Designing a minibinder against a DUF3299 domain-containing protein

Target, a DUF3299 domain-containing protein from Sphingomonadaceae: MAVAVLIAPAAVAQRPDNLKPSESVWKPAAAPPGGISWTVLESTKEIQRRQTGTIYSKPAFSQKVKALKGKRIKVSGYVMPLQNSPRQTHFVLLAYPPDCPFHLNPAPNQFIEIRTNSPIAVRSGVQSFEGRLILSGEDESGIFYQMQESREI

Starting binder: MSEEELRELLRELTGASDEEIERWIEYLREERDAYRRYRRGEISFLEYIKAVPRLGGRSTITRRVEDGEVSPPDAEELRRAILRYMEEQ

Structure prediction before any mutation:
């Protein structure tokens, strides 16, 4: 009995990636190699309460995020400076570009407050950092993630 | 850019319903004042994120853009128009 040889069809052209540069500003920064994605960080739920027009938030950290507590992690994002200086040691790292009109007011699971050992320069576009992850926000500070002892990578 | 110009652009470029557009315009209007105060240094970053209710995730307009239902040139036009509305006095 002859063995039929299955011949795969000639290469089927994959649909071209039709993402344009303008579409890249609508997506969170991609994780760095060996790093943590914003999909993981955004898995923390925000528990809100309102009082007199003010929103107070507490985190409900996911198990994936809890497993990262206290570890050094790598993350990419967009720097929002907190200091009046071209060089920063204290800033916020955003999941989305600061000029993205759909994410101008980020949720607390979409940013990290970062402190670096040495000053960094703010650039347009994605920058990457490594540092020790601290989980916070039970006091309703509105800051769920901090990175300490951080450096640009 | 006026609110009415932005409404027309949203209709043309996203195909969203009038109800979806009005809800989104209301969100931008509420966000605009807090955003400007933050940009002028009148409130801190933390005060800004607490001043305006977030849409809580995906509005239909945001989803259409994220899912690629709006062409890249149109998404860029929308981005510029929205930022102009948010920043213009």
């Amino acid at each position: 009995m002859a063995v039929a040889v299955l011949i795969a069809p000639a290469a089927v052209a994959q649909r071209p990636d039709n993402l344009k540069p303008s579409e890249s500003v609508w997506k969170p920064a991609a994780a760095p190699p060996g790093g943590i994605s914003w999909t993981v960080l955004e898995s923390t739920k925000e528990i809100q309460r309102r009082q007199t027009g003010t929103i107070y938030s507490k985190p409900a950290f996911s198990q994936k995020v809890k497993a990262l507590k206290g570890k050094r992690i790598k993350v990419s994002g967009y720097v929002m400076p907190l200091q009046n200086s071209p060089r920063q040691t204290h800033f916020v790292l955003l999941a989305y570009p600061p000029d993205c009109p759909f994410h101008l007011n980020p949720a607390p699971n979409q940013f990290i407050e970062i402190r670096t050992n040495s000053p960094i320069a703010v650039r347009s576009g994605v920058q990457s950092f490594e540092g020790r992850l601290i989980l916070s926000g039970e006091d309703e500070s509105g800051i769920f993630y901090q990175m300490q002892e951080s450096r640009e990578i | 850019m006026s609110e009415e110009e932005l409404r027309e652009l949203l209709r043309e470029l996203t195909g969203a319903s009038d109800e979806e557009i009005e809800r989104w315009i209301e969100y931008l209007r509420e966000e605009r004042d807090a955003y400007r105060r933050y940009r002028r240094g009148e409130i801190s970053f933390l005060e800004y994120i607490k001043a305006v209710p977030r849409l809580g995730g995906r509005s239909t307009i945001t989803r259409r853009v994220e899912d690629g239902e709006v062409s890249p040139p149109d998404a860029e036009e929308l981005r510029r128009a929205i930022l102009r509305y948010m920043e213009e006095q």

All structures and outcomes below were predicted by computation, and none was measured.

Step 1. The binder's Arg54 to Leu and Arg79 to Gln were tried together. Arg54, in a loop, had formed a salt bridge with target Glu46, and Arg79, in helix 5, another with target Asp99. The modelled interaction got weaker, and the starting design remained the current lead. No reliable pose emerged. Removing both charge pairs may have mattered, but neither replacement was isolated.

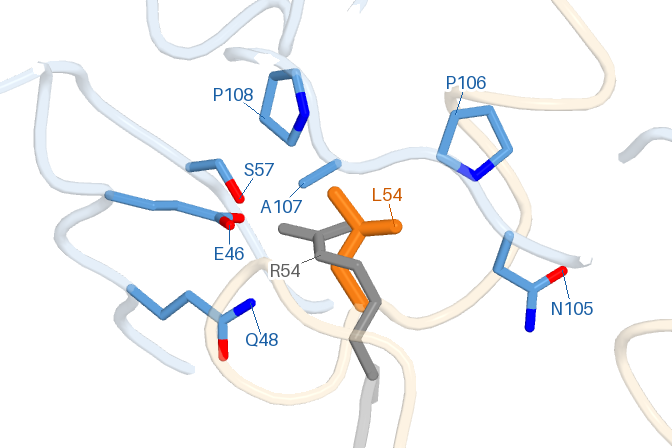
Arg54 to Leu, with the old side chain gray, the new one orange, and target residues including Glu46, Asn105 and Ala107 blue. Each close-up shows one of several predicted models, with close polar atoms joined by dashes; a bond that most other predictions lack is treated as absent in the text.

Step 2. Tyr35 to Phe accompanied Arg54 to Asp. Tyr35, in helix 2, had grazed target Leu104, while Arg54 had touched target Glu46, Asn105 and Ala107. Predicted binding was about the same, and neither was kept. In a shifted pose, Phe35 met target Arg15 and Asp54 had no steady partner, suggesting that the salt bridge at 54 was dispensable.

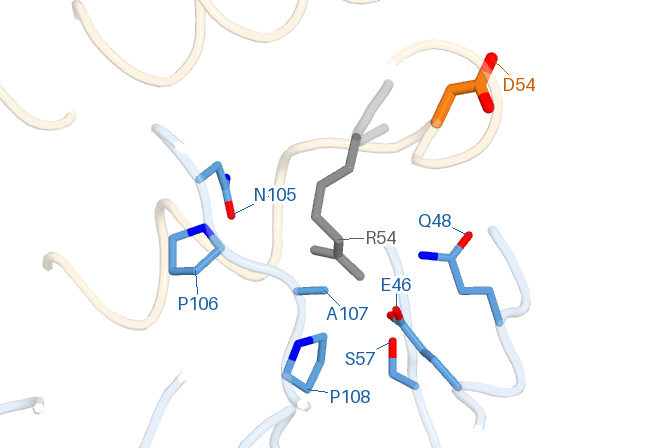
Arg54 to Asp beside target Glu46, Asn105 and Ala107.

Step 3. The replacements were Trp24 to Phe and Leu55 to Met. Trp24, in helix 2, had rested against target Phe102, while loop residue Leu55 had no lasting contact. The pair was computed to be favorable and entered the current lead. Phe24 kept the same partner and Met55 still had none. The smaller ring may have let helix 2 settle differently, as binder Glu31 reached target Leu104 and binder Tyr38 hydrogen-bonded to the backbone of target Pro81.

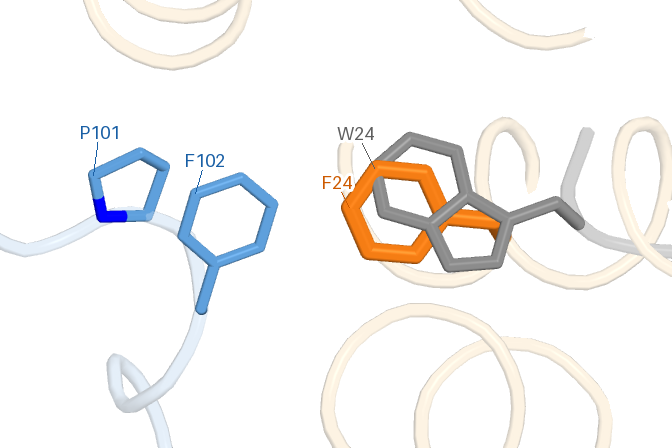
Trp24 to Phe with target Pro101 and Phe102.

Step 4. Val65 to Met, in helix 4, was combined with Asp74 to Glu, Glu76 to Tyr and Arg80 to Val in helix 5. Val65 had packed against target Trp26 and Phe102; of the others, only Glu76 had brushed the target, at Trp26. The set was computed to be unfavorable and was dropped. The variant could not be placed confidently, so contacts offered no explanation.

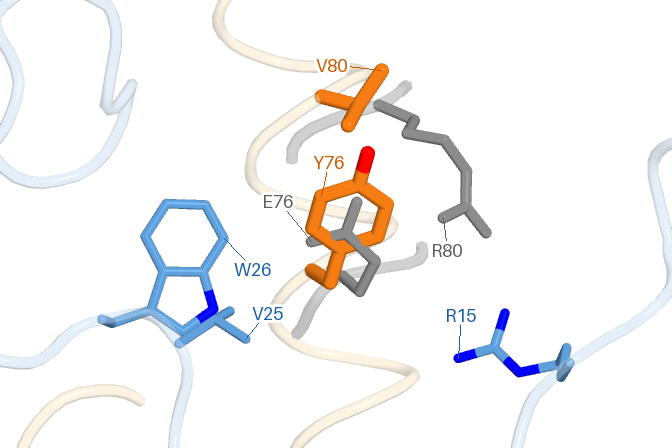
Glu76 to Tyr and Arg80 to Val, laid onto the earlier pose, with target Arg15, Val25 and Trp26.

Step 5. Helix 2 received Tyr27 to Thr, Glu31 to Ile and Arg39 to Leu. Tyr27 and Glu31 had leaned on target Leu104, and Arg39 had just reached target Pro81. The modelled interaction was essentially unchanged, so the current lead stayed. Ile31 lay against target Leu104 and Asn105, perhaps offsetting the absence of steady contacts from Thr27 and Leu39.

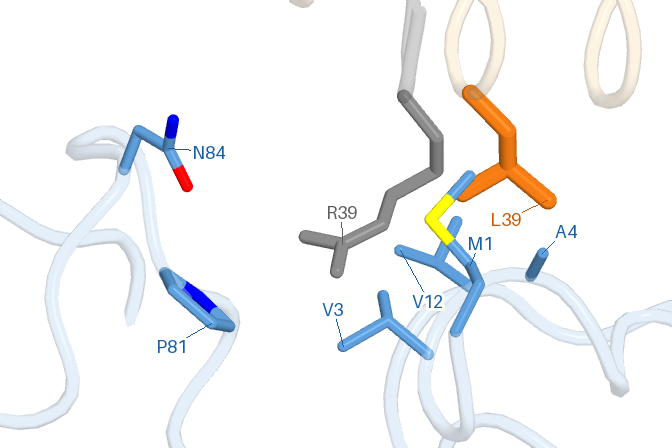
Arg39 to Leu near target Val12, Pro81 and Asn84.

Step 6. This step made Tyr38 to Trp, Phe45 to Tyr, Arg54 to Asn and Ala75 to Leu. Tyr38 had bonded to the backbone of target Pro81, and Phe45, in helix 3, had sat on target Met80, Leu82, Val92 and Phe111. Arg54 had paired with target Glu46, and Ala75 had touched target Trp26. The modelled interaction got stronger, and all four were carried forward. Trp38 now met target Met80. Tyr45 covered target Met80, Val92 and Leu94 and hydrogen-bonded to the backbone of target Leu104. Asn54 made a backbone hydrogen bond to target Gln48, and Leu75 stayed on target Trp26. Adding a hydroxyl while keeping aromatic packing plausibly helped at 45, though no single replacement could be credited.

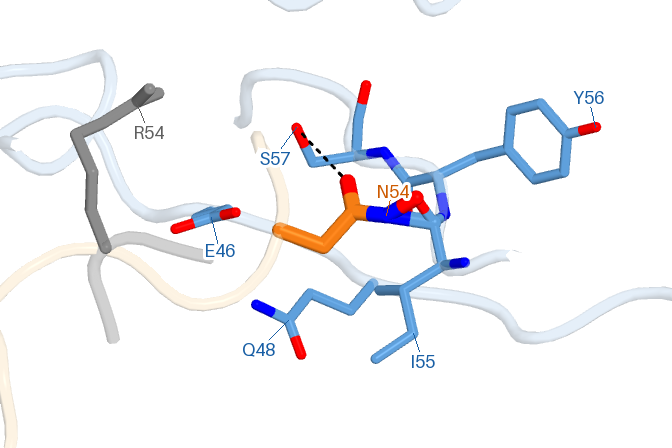
Arg54 to Asn, with the old binder laid onto the new pose, near target Glu46, Gln48 and Ile55.

Step 7. Gly56 to Gln was paired with Leu75 to Phe. Loop residue Gly56 had skimmed target Asn105, and Leu75 had rested on target Trp26. Computed binding held about level, and neither was adopted. Phe75 spread across target Val25, Trp26 and Phe102, while Gln56 only grazed target Pro101 to His103. Packing lost elsewhere, including binder Ile49 against target Asn105, may have cancelled any gain.

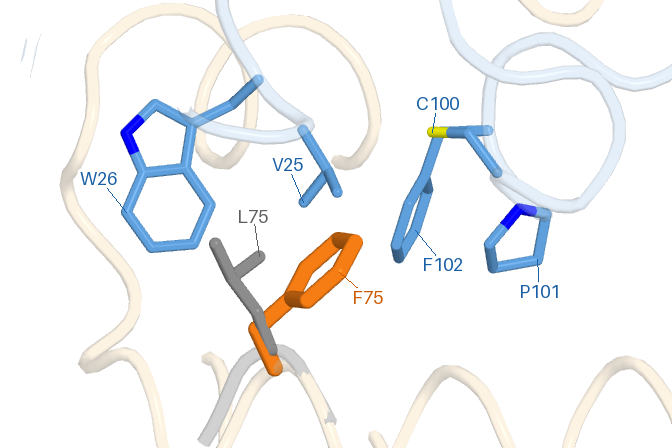
Leu75 to Phe with target Val25, Trp26 and Phe102.

Step 8. Next came Glu31 to Asn, Ala34 to Pro and Ile61 to Leu. Glu31 had by now only brushed target Leu104 and Asn105, Ala34 had no steady partner, and Ile61, in helix 4, had touched target Phe102. The combination was computed to be favorable and became the current lead. Asn31 hydrogen-bonded to target Asn105, whose backbone also gained a bond from binder Tyr27. Pro34 stayed out of contact, and Leu61 kept target Phe102. Amides can both donate and accept hydrogen bonds, so the asparagine pairing was a plausible contributor.

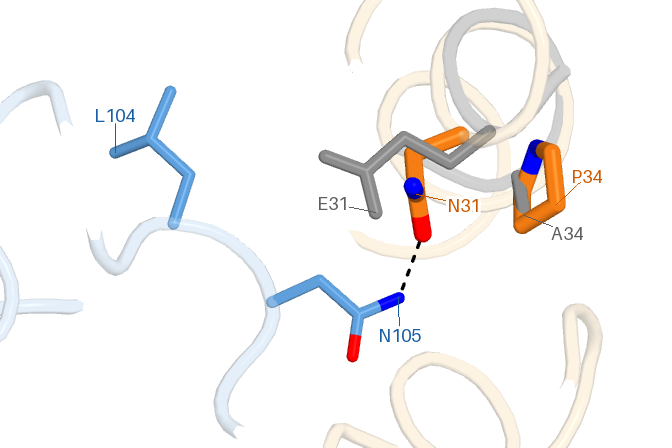
Glu31 to Asn and Ala34 to Pro beside target Leu104 and Asn105.

Step 9. Tyr35 to Arg was tried with Arg58 to Glu. Both old residues had made only glancing contact, Tyr35 with target Arg15 and loop residue Arg58 with target Glu42 and Gln110. The modelled interaction weakened, and the variant was set aside. Arg35 touched target Leu104 and bonded to the backbone of target Pro98, while Glu58 had no steady partner. Binder Asn31 lost its hold on target Asn105, which may have outweighed the new contacts.

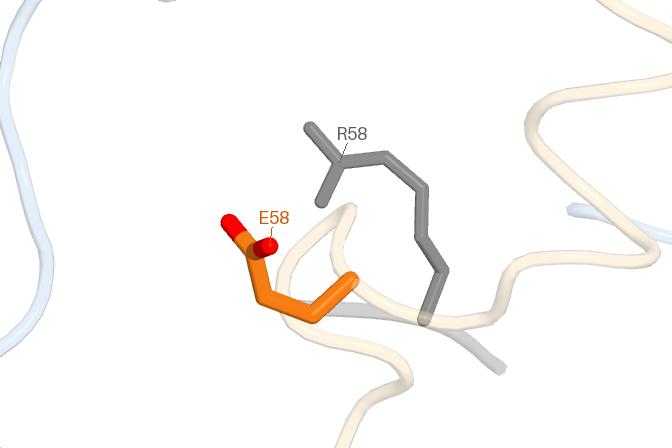
Arg58 to Glu, with the old binder laid onto the new pose and no target residue close enough to draw.

Step 10. Arg58 to Glu was repeated, this time with Tyr27 to Val. Tyr27 had packed against target Asn105 and bonded to its backbone; Arg58 had grazed target Glu42 and Gln110. A stronger modelled interaction resulted, and both were kept. Neither new residue held a target contact, but the pose shifted, with binder Tyr35 meeting target Leu104 and binder Tyr45 regaining its bond to that residue's backbone. The benefit thus seemed indirect, and the loss in step 9 was more likely tied to Arg35 than to Glu58.

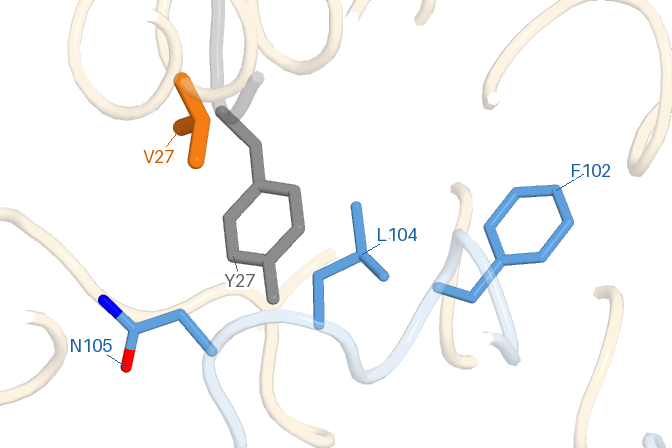
Tyr27 to Val near target Phe102, Leu104 and Asn105.

Step 11. The replacements were Asn31 to Val, Val65 to Thr, Glu66 to Arg and Leu78 to Lys. Asn31 had bonded to target Asn105, and Val65 had touched target Trp26 and Phe102. Glu66, in helix 4, had hydrogen-bonded to target His103 and Gln110 despite the like charge of target Glu42 nearby. Leu78 had skimmed target Phe102. The modelled interaction got much weaker, and the set was discarded. Val31 merely packed against target Asn105, Thr65 kept only target Trp26, Arg66 scarcely reached that ring, and Lys78 had no partner. The lost hydrogen bonds and packing probably cost more than relieving the repulsion could return.

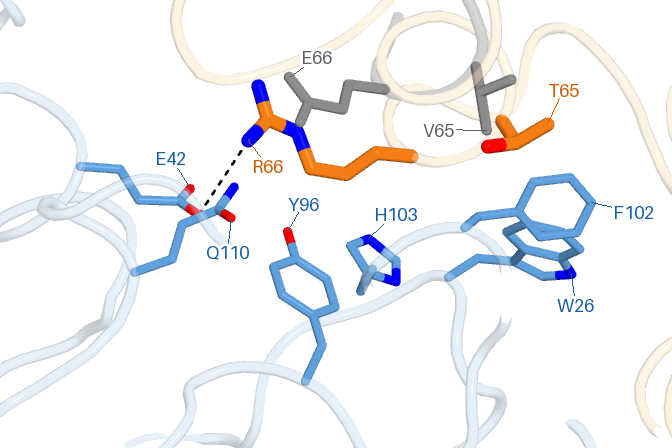
Glu66 to Arg and Val65 to Thr with target Trp26, Glu42, His103 and Gln110.

Step 12. Phe24 to Ile and Tyr45 to Leu exchanged rings for aliphatic side chains. Phe24 had lain on target Phe102; Tyr45 had covered target Met80, Val92 and Leu94 and bonded to the backbone of target Leu104. This was computed to be strongly unfavorable and was not kept. Ile24 retained its partner, but Leu45 reached only target Met80 and Val92. Leucine's shorter reach and lack of a hydroxyl offered a likely reason, although Ile24 could have contributed.

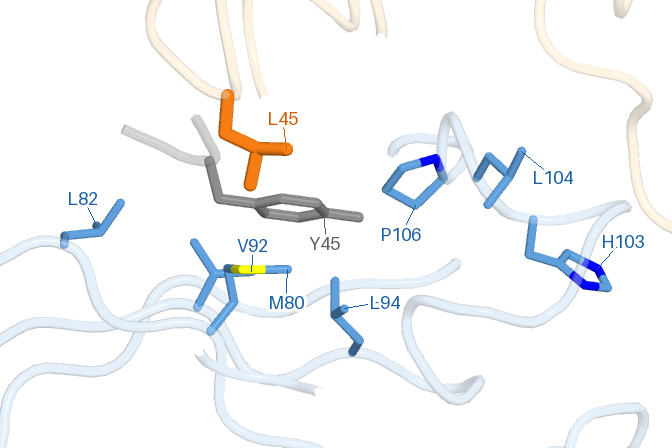
Tyr45 to Leu among target Met80, Val92, Leu94 and Leu104.

Step 13. Helix 3 received Ile49 to Val and Lys50 to Leu. Ile49 had touched target Asn105 and Phe111, with a backbone hydrogen bond to the former, and Lys50 had brushed target Ser141 and Ile143. The modelled interaction strengthened, making this the current lead. Val49 kept its contacts with target Asn105, Leu50 settled on target Gly142 and Ile143, and binder Leu46 took over target Phe111. This largely nonpolar patch probably suited leucine better than a charged lysine, though the replacements were not separated.

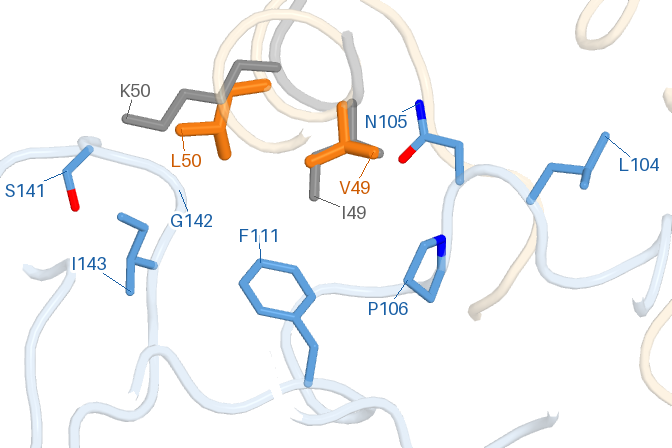
Ile49 to Val and Lys50 to Leu with target Asn105, Phe111, Gly142 and Ile143.

Step 14. Leu46 to Glu was combined with Asn54 to Arg. Leu46, in helix 3, had nestled among target Leu82, Val92, Phe111 and Glu113. Asn54 had hydrogen-bonded to target Glu46 and lain along target Asn105 to Ala107. The pair was computed to be highly unfavorable and was dropped. The binder adopted a different pose, with its Glu46 on target Val122 and its Arg54 just grazing target Leu104 to Pro106. Since earlier designs had accommodated Arg54, the likelier cause was placing a carboxylate against a hydrophobic patch beside target Glu113.

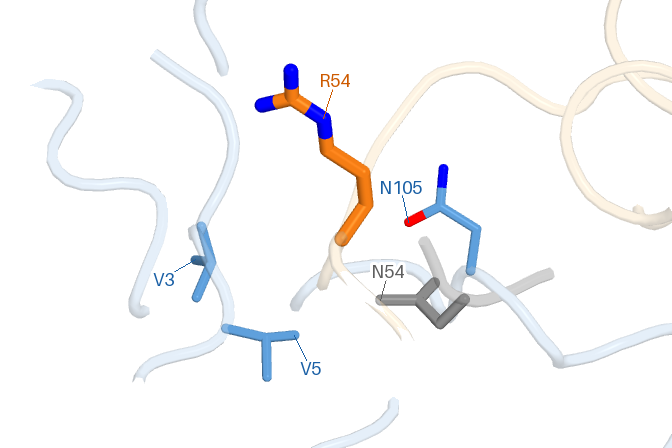
Asn54 to Arg, with the old binder laid onto the new pose, near target Val3, Val5 and Asn105.

Step 15. Leu50 to Ile went in with Glu76 to Arg. Leu50 had rested on target Gly142 and Ile143, while Glu76 had no lasting contact. The modelled interaction got weaker, and the current lead stood. Ile50 kept only target Gly142, Arg76 found no partner, and binder Val49 lost its backbone bond to target Asn105. Isoleucine branches closer to the backbone and may have fitted this surface less well.

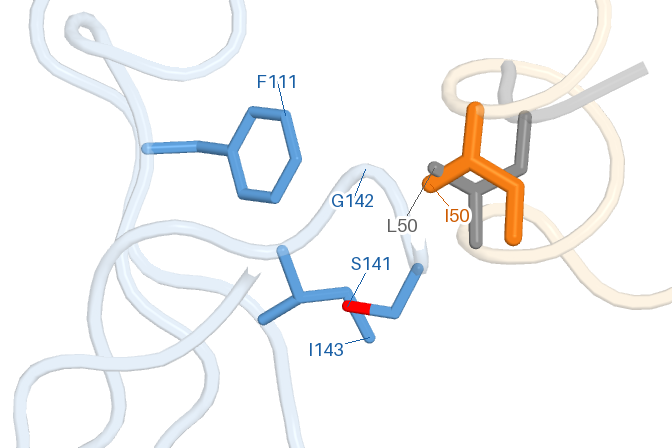
Leu50 to Ile beside target Phe111, Gly142 and Ile143.

Step 16. This step made Leu50 to Gln and Pro53 to Trp. Leu50 had covered target Gly142 and Ile143; loop residue Pro53 had touched target Ile55 and made a backbone hydrogen bond to target Asn105. The modelled interaction became far weaker, and both were rejected. No dependable pose was found. A polar residue at 50, or a bulky ring replacing the proline that restrained the loop, could have been responsible.

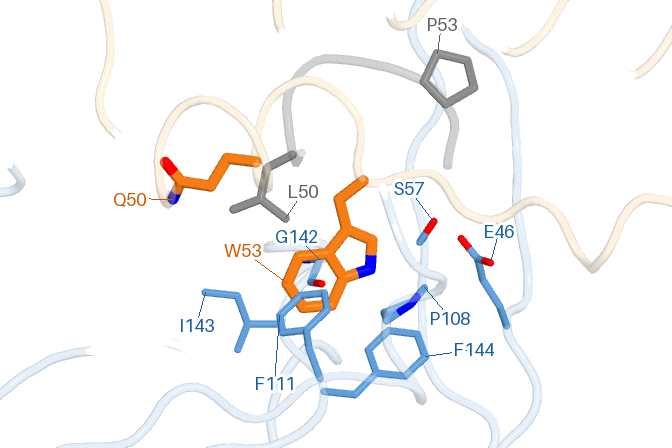
Pro53 to Trp and Leu50 to Gln, laid onto the earlier pose, with target Glu46, Pro108, Gly142 and Ile143.

Step 17. Helix 5 received Leu75 to Asn and Met86 to Leu. Leu75 had packed against target Val25 and Trp26, and Met86 had lightly touched target Leu104. The change was computed to be unfavorable and was not retained. Asn75 only skimmed target Trp26, Leu86 remained marginal, and binder Val49 again lost its backbone bond to target Asn105. A polar amide was probably a poor match for the nonpolar surface facing position 75.

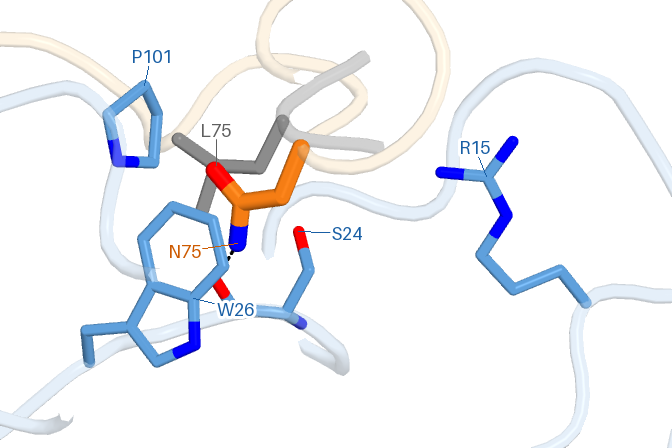
Leu75 to Asn, with the old binder laid onto the new pose, near target Ser24, Trp26 and Pro101.

Step 18. Leu46 to Phe was paired with Pro53 to Phe. Leu46 had contacted target Leu82, Val92, Phe111 and Glu113, and Pro53 had met target Ile55 and Asn105. A much weaker modelled interaction left the current lead in place. The variant had no trustworthy pose. Crowding at 46 or loss of the loop proline were both possible causes, the latter consistent with step 16.

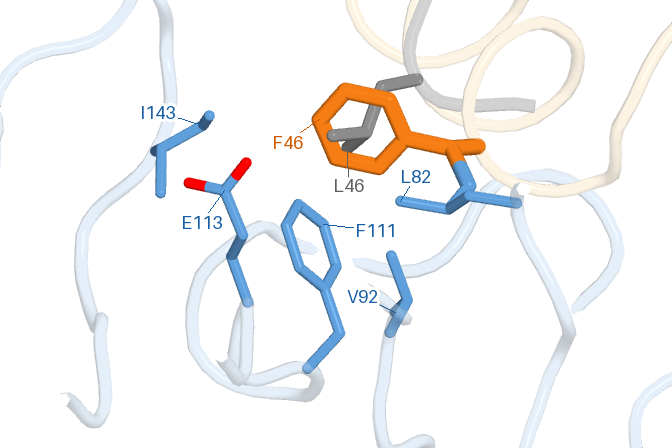
Leu46 to Phe among target Leu82, Val92, Phe111 and Glu113.

The best design overall combined steps 3, 6, 8, 10 and 13. Its interface was confidently predicted, and its modelled interaction was far stronger than that of the starting binder.

Final binder: MSEEELRELLRELTGASDEEIERFIEVLRENRDPYRRWRRGEISYLEYVLAVPNMGGESTLTRRVEDGEVSPPDLEELRRAILRYMEEQ

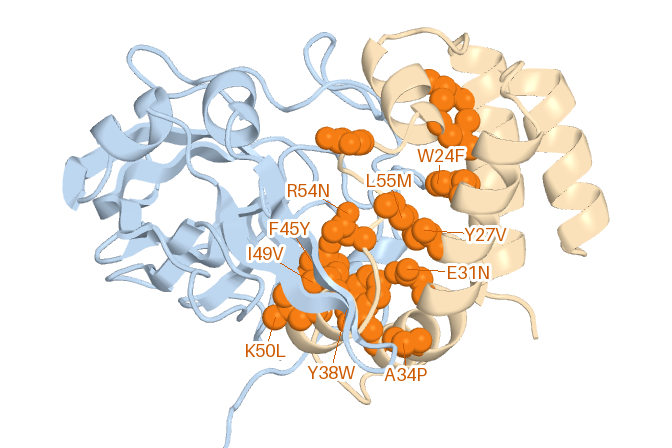
The whole final complex, with the target pale blue, the binder pale orange, and side chains that differ from the start as orange spheres.

The predictions favored a binder that surrounded the target's Pro101 to Asn105 loop with nonpolar packing and hydrogen bonds. Binder Phe24, Met55, Leu61, Val65, Leu78 and Ile82 enclosed target Phe102. Target Asn105 bonded to the binder's Asn31 and to its backbone at 49, 53 and 55, while binder Glu66 engaged target His103 and Gln110. Beside this loop, the preferred binder side chains were aromatic Trp38 and Tyr45 over target Met80, with the tyrosine also supplying a hydrogen bond, and leucines at 46 and 50 against target Phe111 and Ile143 respectively. A hydrophobic residue at 75 suited target Trp26, and a neutral asparagine sufficed at 54.

The predictions disfavored variants with charge or extra bulk at binder position 46, leucine at 45, isoleucine or glutamine at 50, an aromatic ring in place of Pro53, arginine at 35, a polar residue at 75, or loss of the hydrogen bonds at 31 and 66. Because every step changed several residues, these preferences remained inferences about individual positions.